# Nanobody mutants against a DUF86 domain-containing protein

The surface this nanobody covers on its target, a bacterial DUF86 domain-containing protein, is mostly helical, with a short stretch of loop. It is rich in glutamates, interspersed with leucines and a few basic and uncharged polar residues. Every structure and outcome described here is computed, and none comes from a binding experiment.

Target sequence: MTGALADLPLKNKRQFLKNRHNIAAAESYLRRSLEALFDIGRHILAKSFGFPATEYKEIARGLQDKKILNEEEAELMRKMAGYRNRMVHFYHEITPEELHEICLNHLDEINLLLDRMLHSIGKKE

Starting nanobody sequence: QLQLVESGGGLVQAGGSMRLSCAASRNFNILSMGWHRQAPGKQRELVAKILPGTIKYADSVKGRFTISRDNTKNTVYLQMNSLKVEDTAVYYCAARLSGSQEYYWGQGTQVTVSS

Folding the sequences together gives this model.
């Protein structure tokens, strides 16, 4: 998912913003990446800890409470929940410029959170 | 082990400015860096911290202090302006690694603001 974003002209803001296909592709890939992140977190809480969470903010809090994520990692995950909620429920509140900034500067944070959660799965045989 | 080395403390007049630096040893995946302070007889308190996409300040320093980070040097800075006597404290650099439940701390540097 994040590899497909690397094909977009993220380093050239004007080129990125000029083509609405770049914006639509970035939105789709970012939204799907965020949804996958939270689905994995929900799965860990439900299967490994018997803690079924329904809202994204509950998932981040649960992962922190179960020490899968430290405080700062949970803060990042709550930020990601905010992005996804805005993309789904408040579509017009994320501008193409903000979408570009998220894709350029914050994809590594998604990957960091995924790595932490996948590490947790590997430890919990 | 991760080591944090602070510099830049000392004596300054009220209303003055001072810049603190903290360099972290290389080859660590540092998620956040920041500054805490402890005044005589008080508990250590957060002053400012920086992590990807987020900067947080204590209310008492907002608008006067600025935190910044140079990732190429693994160094965090605290620019302190409009200093008050109440800012007198030992200032500790703090860092958290990804996956760590504990902060790593520097040795602390004294900042003394005289009236």
């Amino acid at each position: 998912m994040t590899g497909a974003l690397a094909d977009l002209p993220l380093k050239n803001k004007r080129q990125f913003l000029k083509n609405r296909h770049n914006i639509a592709a970035a939105e789709s890939y970012l939204r799907r990446s965020l949804e996958a992140l939270f689905d994995i977190g929900r799965h860990i809480l439900a299967k490994s800890f018997g803690f079924p969470a329904t809202e994204y903010k509950e998932i981040a809090r649960g992962l922190q409470d179960k020490k899968i994520l430290n405080e700062e990692e949970a803060e990042l995950m709550r930020k990601m929940a905010g992005y996804r909620n805005r993309m789904v429920h408040f579509y017009h509140e994320i501008t193409p410029e903000e979408l570009h900034e998220i894709c350029l500067n914050h994809l590594d944070e998604i990957n960091l959170l995924l790595d932490r959660m996948l590490h947790s799965i590997g430890k919990k045989e | 082990q991760l080591q944090l080395v602070e510099s830049g403390g000392g004596l300054v007049q009220a209303g003055g400015s001072m810049r603190l630096s903290c360099a972290a040893s290389r080859n660590f995946n540092i998620l956040s860096m920041g500054w805490h302070r402890q005044a005589p007889g008080k508990q250590r308190e957060l002053v400012a911290k920086i992590l990807p996409g987020t900067i947080k300040y204590a209310d008492s320093v907002k608008g006067r202090f600025t935190i910044s980070r140079d990732n190429t040097k693994n160094t965090v800075y605290l620019q302190m302006n409009s200093l008050k006597v109440e800012d007198t404290a030992v200032y500790y650099c703090a860092a958290r690694l990804s996956g760590s439940q504990e902060y790593y701390w520097g040795q602390g540097t004294q900042v003394t603001v005289s009236s």

Numbering runs sequentially along each chain and follows no antibody scheme. All mutations are in the nanobody's binding loops, CDR1 to CDR3. Each mutant is made from and compared with the template, the best design so far, which at first is the starting nanobody.

## 1. Positions 32 and 98

The first mutant changes S to T at position 32 in CDR1 and S to E at position 98 in CDR3. Neither serine has assignable contacts, because the starting nanobody cannot be placed reliably on the target.

The pair ranks worse and is dropped. Its placement is also uncertain, so no contacts explain the result, and the effects of the added methyl group and negative charge cannot be separated.

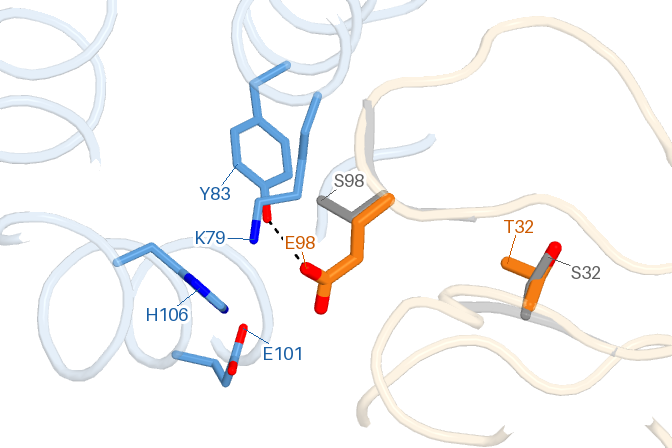
S to T at position 32 and S to E at position 98, with the old binder laid onto the new pose, old side chains gray, new ones orange, and target K79, Y83, E101 and H106 blue. These views use one predicted model apiece and draw its polar contacts as dashes; the text follows the consensus of the predictions, so the two can differ.

## 2. Positions 98 and 99

Two CDR3 mutations come together, S to K at position 98 and G to W at position 99. The partners of both original residues are unknown.

This mutant is expected to be a weaker binder, and the template stays. No dependable binding geometry emerges. Two large side chains may restrict the loop, though either could be responsible alone.

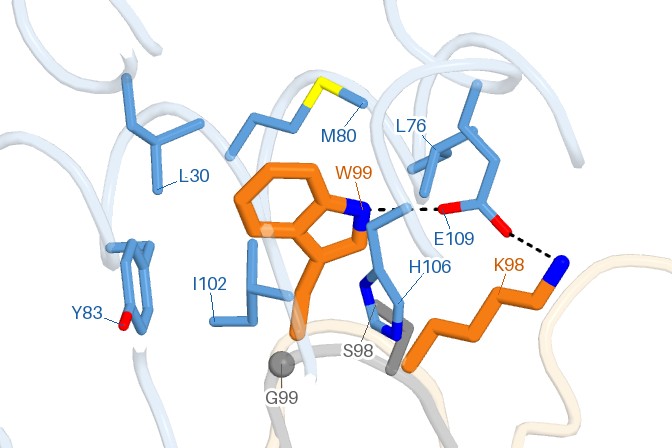
S to K at position 98 and G to W at position 99, with the old binder laid onto the new pose near target L76, M80, Y83 and H106.

## 3. Position 101

Changing Q to N at position 101 shortens a CDR3 side chain by one carbon while keeping its amide. The glutamine has no defined contacts in this template.

The mutation is predicted to destabilize the complex and is not kept. Shorter reach may matter, but the mutant's position on the target is too uncertain to tell.

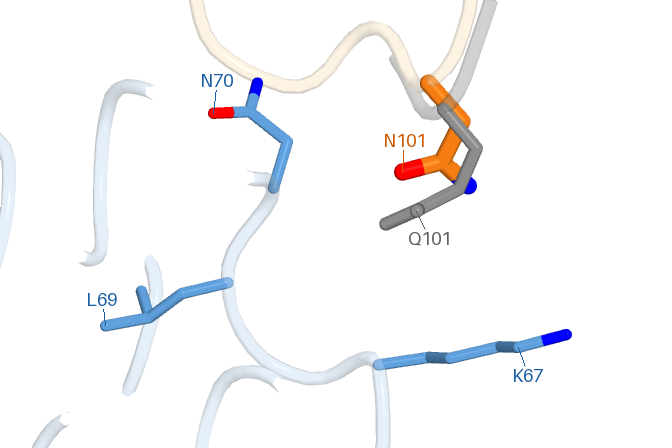
Q to N at position 101, with target K67, L69 and N70.

## 4. Position 100

The mutation S to D at position 100 puts a negative charge in CDR3, replacing a serine whose partners are unresolved.

It ranks better, and this mutant becomes the template. The nanobody now takes a credible pose, with a backbone hydrogen bond between D100 and target N70. Since the bond involves the backbone, aspartate may help by favoring a suitable loop shape rather than by pairing its charge.

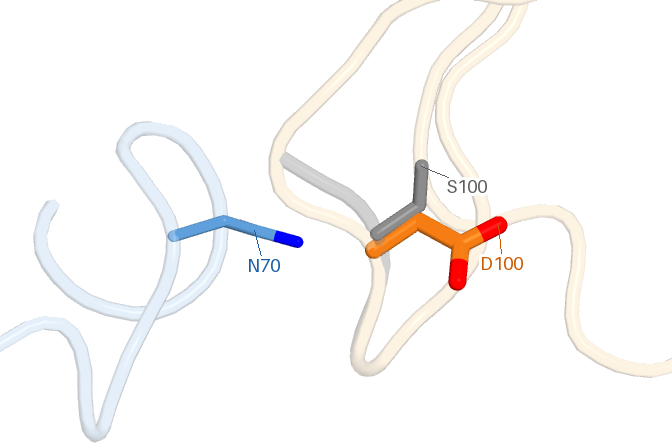
S to D at position 100, with target N70.

## 5. Positions 99 and 100

This mutant combines G to I at position 99 with D to Y at position 100. In the template, G99 and D100 make backbone hydrogen bonds to target E73 and N70, respectively.

A much weaker binder is expected, so both mutations are discarded. The complex no longer has a reliable arrangement. The bulkier pair plausibly distorts the turn that presents those bonds, though neither mutation is isolated.

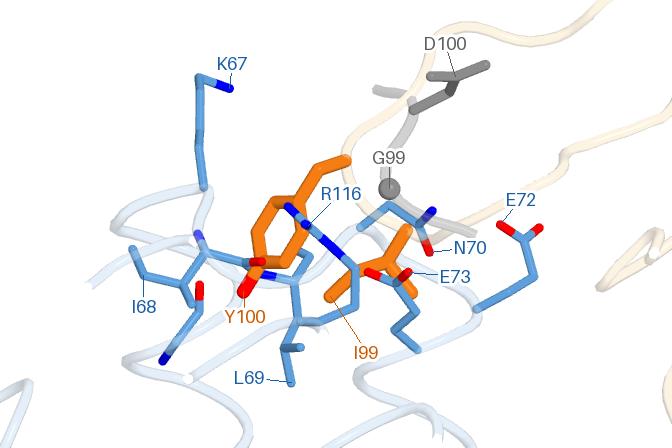
G to I at position 99 and D to Y at position 100, laid onto the template's pose near target K67, N70, E73 and R116.

## 6. Position 96

Next is R to Q at position 96 in CDR3. The arginine lies against target N70 and E72 and forms salt bridges with target E71 and E72.

The mutant ranks far worse, and R96 stays. No trustworthy pose remains. Glutamine is shorter and neutral, so the likely cost is the loss of charge pairing with two adjacent glutamates.

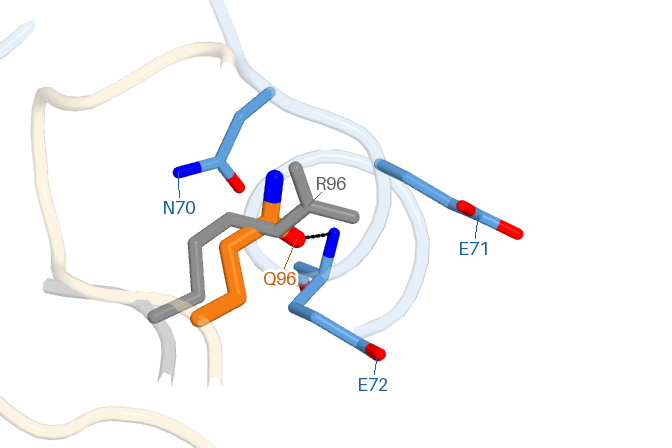
R to Q at position 96, with target N70, E71 and E72.

## 7. Position 98

Here the change is S to I at position 98. The serine hydrogen-bonds to target E73 and rests against target L112.

The complex is predicted to be less stable, leaving the template unchanged. Isoleucine touches target L112 and R116 but loses the hydrogen bond. The added packing apparently does not make up for that polar contact.

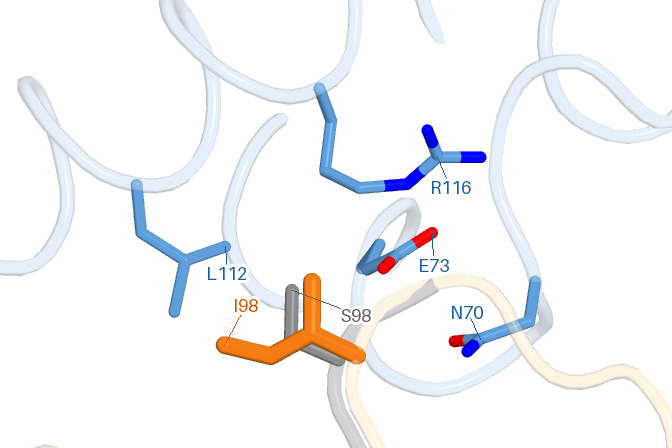
S to I at position 98, with target N70, E73, L112 and R116.

## 8. Position 101

This mutant carries Q to D at position 101, where the glutamine now sits against target loop residues K67 and N70.

The mutation is predicted to destabilize the complex severely and is set aside. The nanobody cannot be placed with confidence. Aspartate and the earlier asparagine are both shorter than glutamine, suggesting that reach matters, and another negative charge near this acidic surface may add to the penalty.

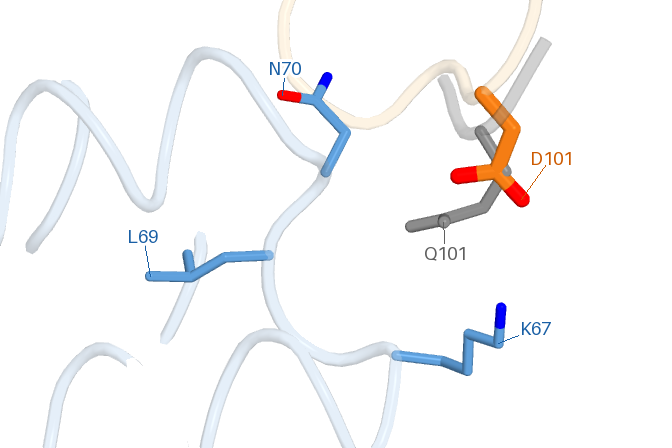
Q to D at position 101, with target K67, L69 and N70.

## 9. Position 52

In CDR2, P to G at position 52 exchanges the most constrained residue for the most flexible. The proline makes a backbone hydrogen bond to target K79 and contacts target E109.

A stronger binder is expected, and the mutant becomes the template. G52 only grazes target E109, but contacts shift elsewhere. Nanobody L31 trades target L76 for L112, S32 goes from packing to hydrogen bonding with target E72, and L51 gains contact with target E75. Nanobody K49 loses its salt bridge to target E71. The benefit probably comes from letting neighboring residues settle differently.

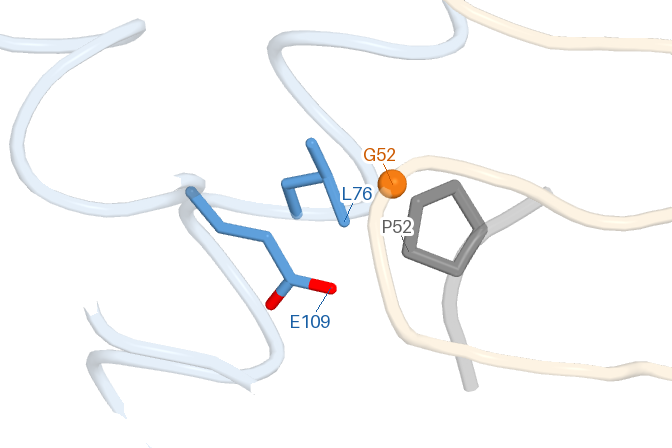
P to G at position 52, with target L76 and E109.

## 10. Position 99

Changing G to A at position 99 adds one methyl group to a residue that makes a backbone hydrogen bond with target E73.

The result ranks far worse, so glycine is retained. The mutant has no well-defined placement. The turn may need backbone angles that glycine adopts more easily than other residues.

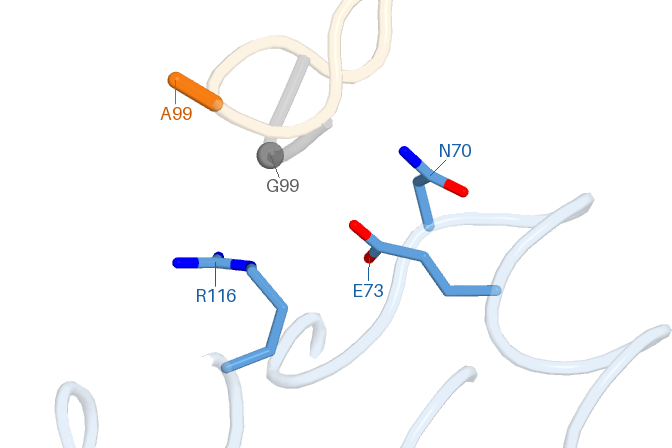
G to A at position 99, laid onto the template's pose near target N70, E73 and R116.

## 11. Positions 100 and 103

This CDR3 mutant pairs D to Q at position 100 with Y to H at position 103. D100 has its backbone bond to target N70, while Y103 both packs against and hydrogen-bonds to target E72.

The ranking is essentially unchanged, and the template stays. Q100 preserves the backbone bond, whereas H103 makes only marginal contact with target E72. Neither the aspartate's charge nor the tyrosine's bond seems essential, although opposing effects could be cancelling.

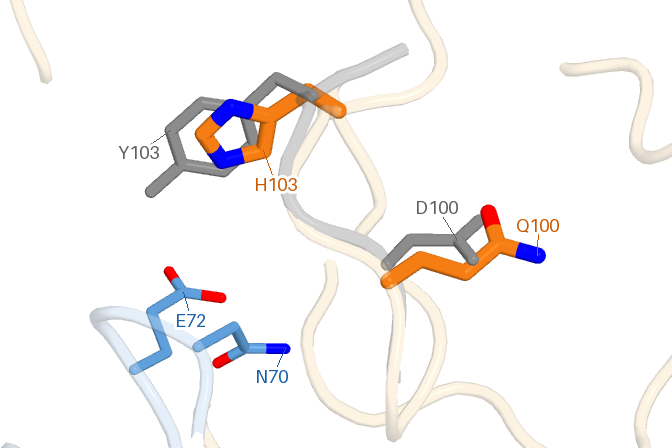
D to Q at position 100 and Y to H at position 103, with target N70 and E72.

## 12. Position 51

The mutation L to K at position 51 replaces a CDR2 leucine that lies across target E72, E75 and L76.

It is predicted to destabilize the complex greatly and is not carried forward. No reliable contacts can be assigned. Despite the nearby glutamates, lysine may be a poor fit because its charge would be partly buried beside target L76.

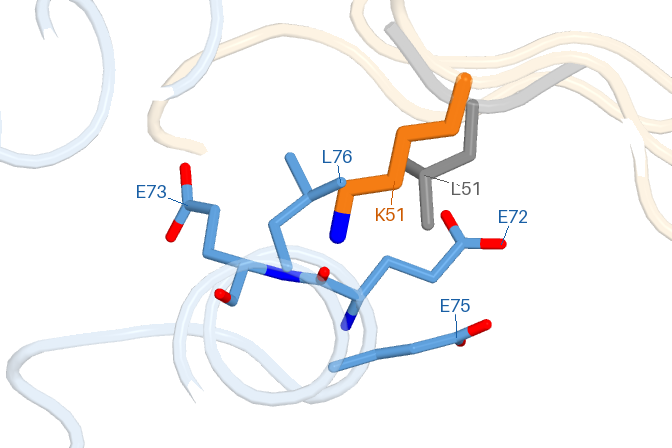
L to K at position 51, laid onto the template's pose near target E72, E73, E75 and L76.

## 13. Positions 51 and 98

This mutant joins L to Y at position 51 with S to V at position 98. The leucine contacts target E72, E75 and L76, and the serine hydrogen-bonds to target E73.

Together they are predicted to stabilize the complex, and both enter the template. Y51 keeps the leucine's partners and adds a hydrogen bond to target E75. V98 gives up the serine's bond and meets target R116. Nanobody S32 returns from hydrogen bonding to packing with target E72, K49 gains packing with the same glutamate, and R96 with target N70, while L31 leaves target L112.

Tyrosine's ring and hydroxyl plausibly suit a patch that is part nonpolar and part acidic, but neither mutation can be credited alone.

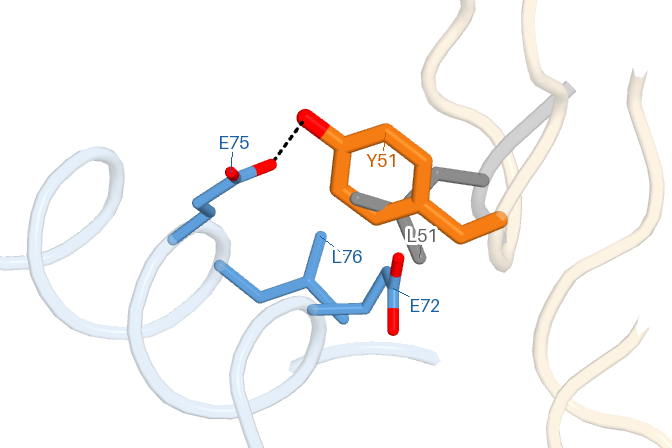
L to Y at position 51, with target E72, E75 and L76.

## 14. Position 99

With G to Y at position 99, an aromatic residue replaces the glycine that makes a backbone bond to target E73.

The mutant ranks worse and is dropped. Y99 reaches target R116 and H119, and nanobody L31 regains target L112, but the backbone bond disappears and V98 loses target R116. Alanine carried a larger penalty in an earlier template, so size alone is no explanation. Tyrosine's new contacts may partly offset the cost of losing glycine.

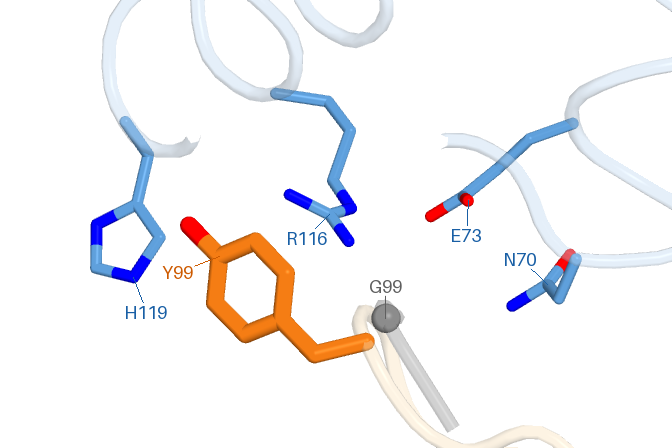
G to Y at position 99, with target N70, E73, R116 and H119.

## 15. Position 98

The change V to H at position 98 replaces a small branched side chain that leans on target R116.

Binding is expected to be weaker, so valine stays. Histidine contacts target L112 instead, and its larger, polar ring may fit less well beside the arginine.

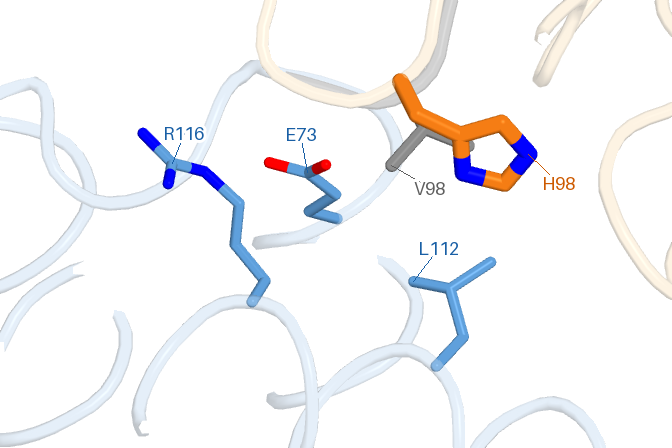
V to H at position 98, with target E73, L112 and R116.

## 16. Position 49

In CDR2, K to I at position 49 replaces a lysine that lies along target E72 and forms salt bridges with target E72 and E75.

This mutant ranks far worse, and the template is kept. Isoleucine scarcely reaches target E72. Nanobody S32 also loses contact with that glutamate, R96 loses its salt bridge to target E71, and Q101 parts from target K67. The lysine's charge pairing therefore seems to hold the wider interface in register.

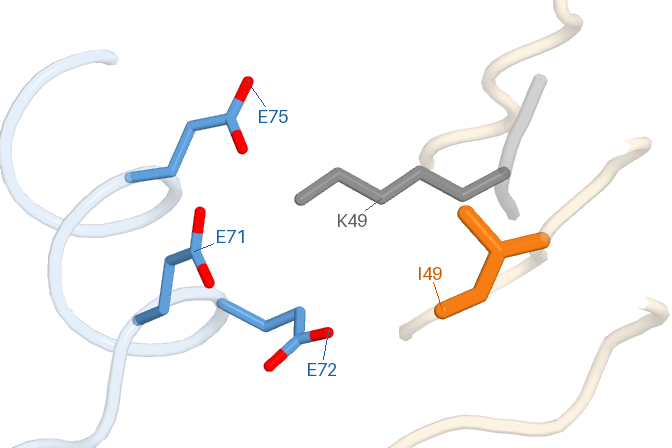
K to I at position 49, with target E71, E72 and E75.

## The resulting design and what the target favors

The best design is mutant 13, which ranks far better than the start and has a moderately confident predicted interface. It carries L to Y at position 51, P to G at position 52, S to V at position 98 and S to D at position 100.

Final nanobody sequence: QLQLVESGGGLVQAGGSMRLSCAASRNFNILSMGWHRQAPGKQRELVAKIYGGTIKYADSVKGRFTISRDNTKNTVYLQMNSLKVEDTAVYYCAARLVGDQEYYWGQGTQVTVSS

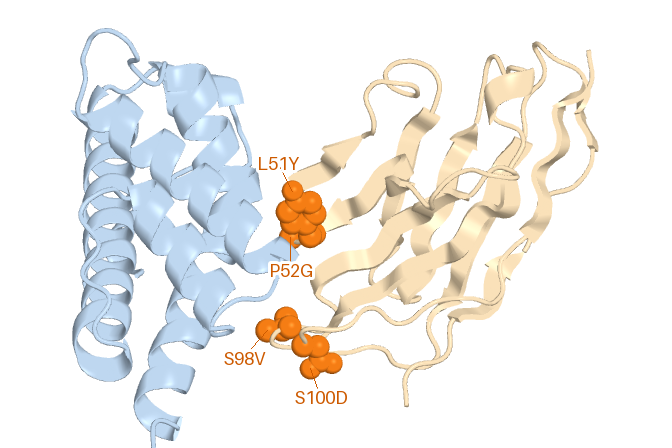
The whole final complex, with the target pale blue, the nanobody pale orange, and side chains that differ from the start as orange spheres.

The predictions favor long, positive side chains at nanobody positions 49 and 96, paired with target E71, E72 and E75. Around them, nanobody L31, S32 and Y103 contact target E72, K56 pairs with target E75, and G53 and T54 bond to target E109, though none of these is tested alone. In CDR2, the preference is for an uncharged packing residue at position 51, with tyrosine in the best design, followed by a flexible glycine.

In CDR3, the predictions favor keeping the backbone bonds to target N70 and E73, with a small residue at position 98, glycine at 99, aspartate or possibly glutamine at 100, and glutamine at 101. They argue against neutralizing K49 or R96, putting lysine at position 51, enlarging position 98 beyond valine, shortening Q101 or replacing G99.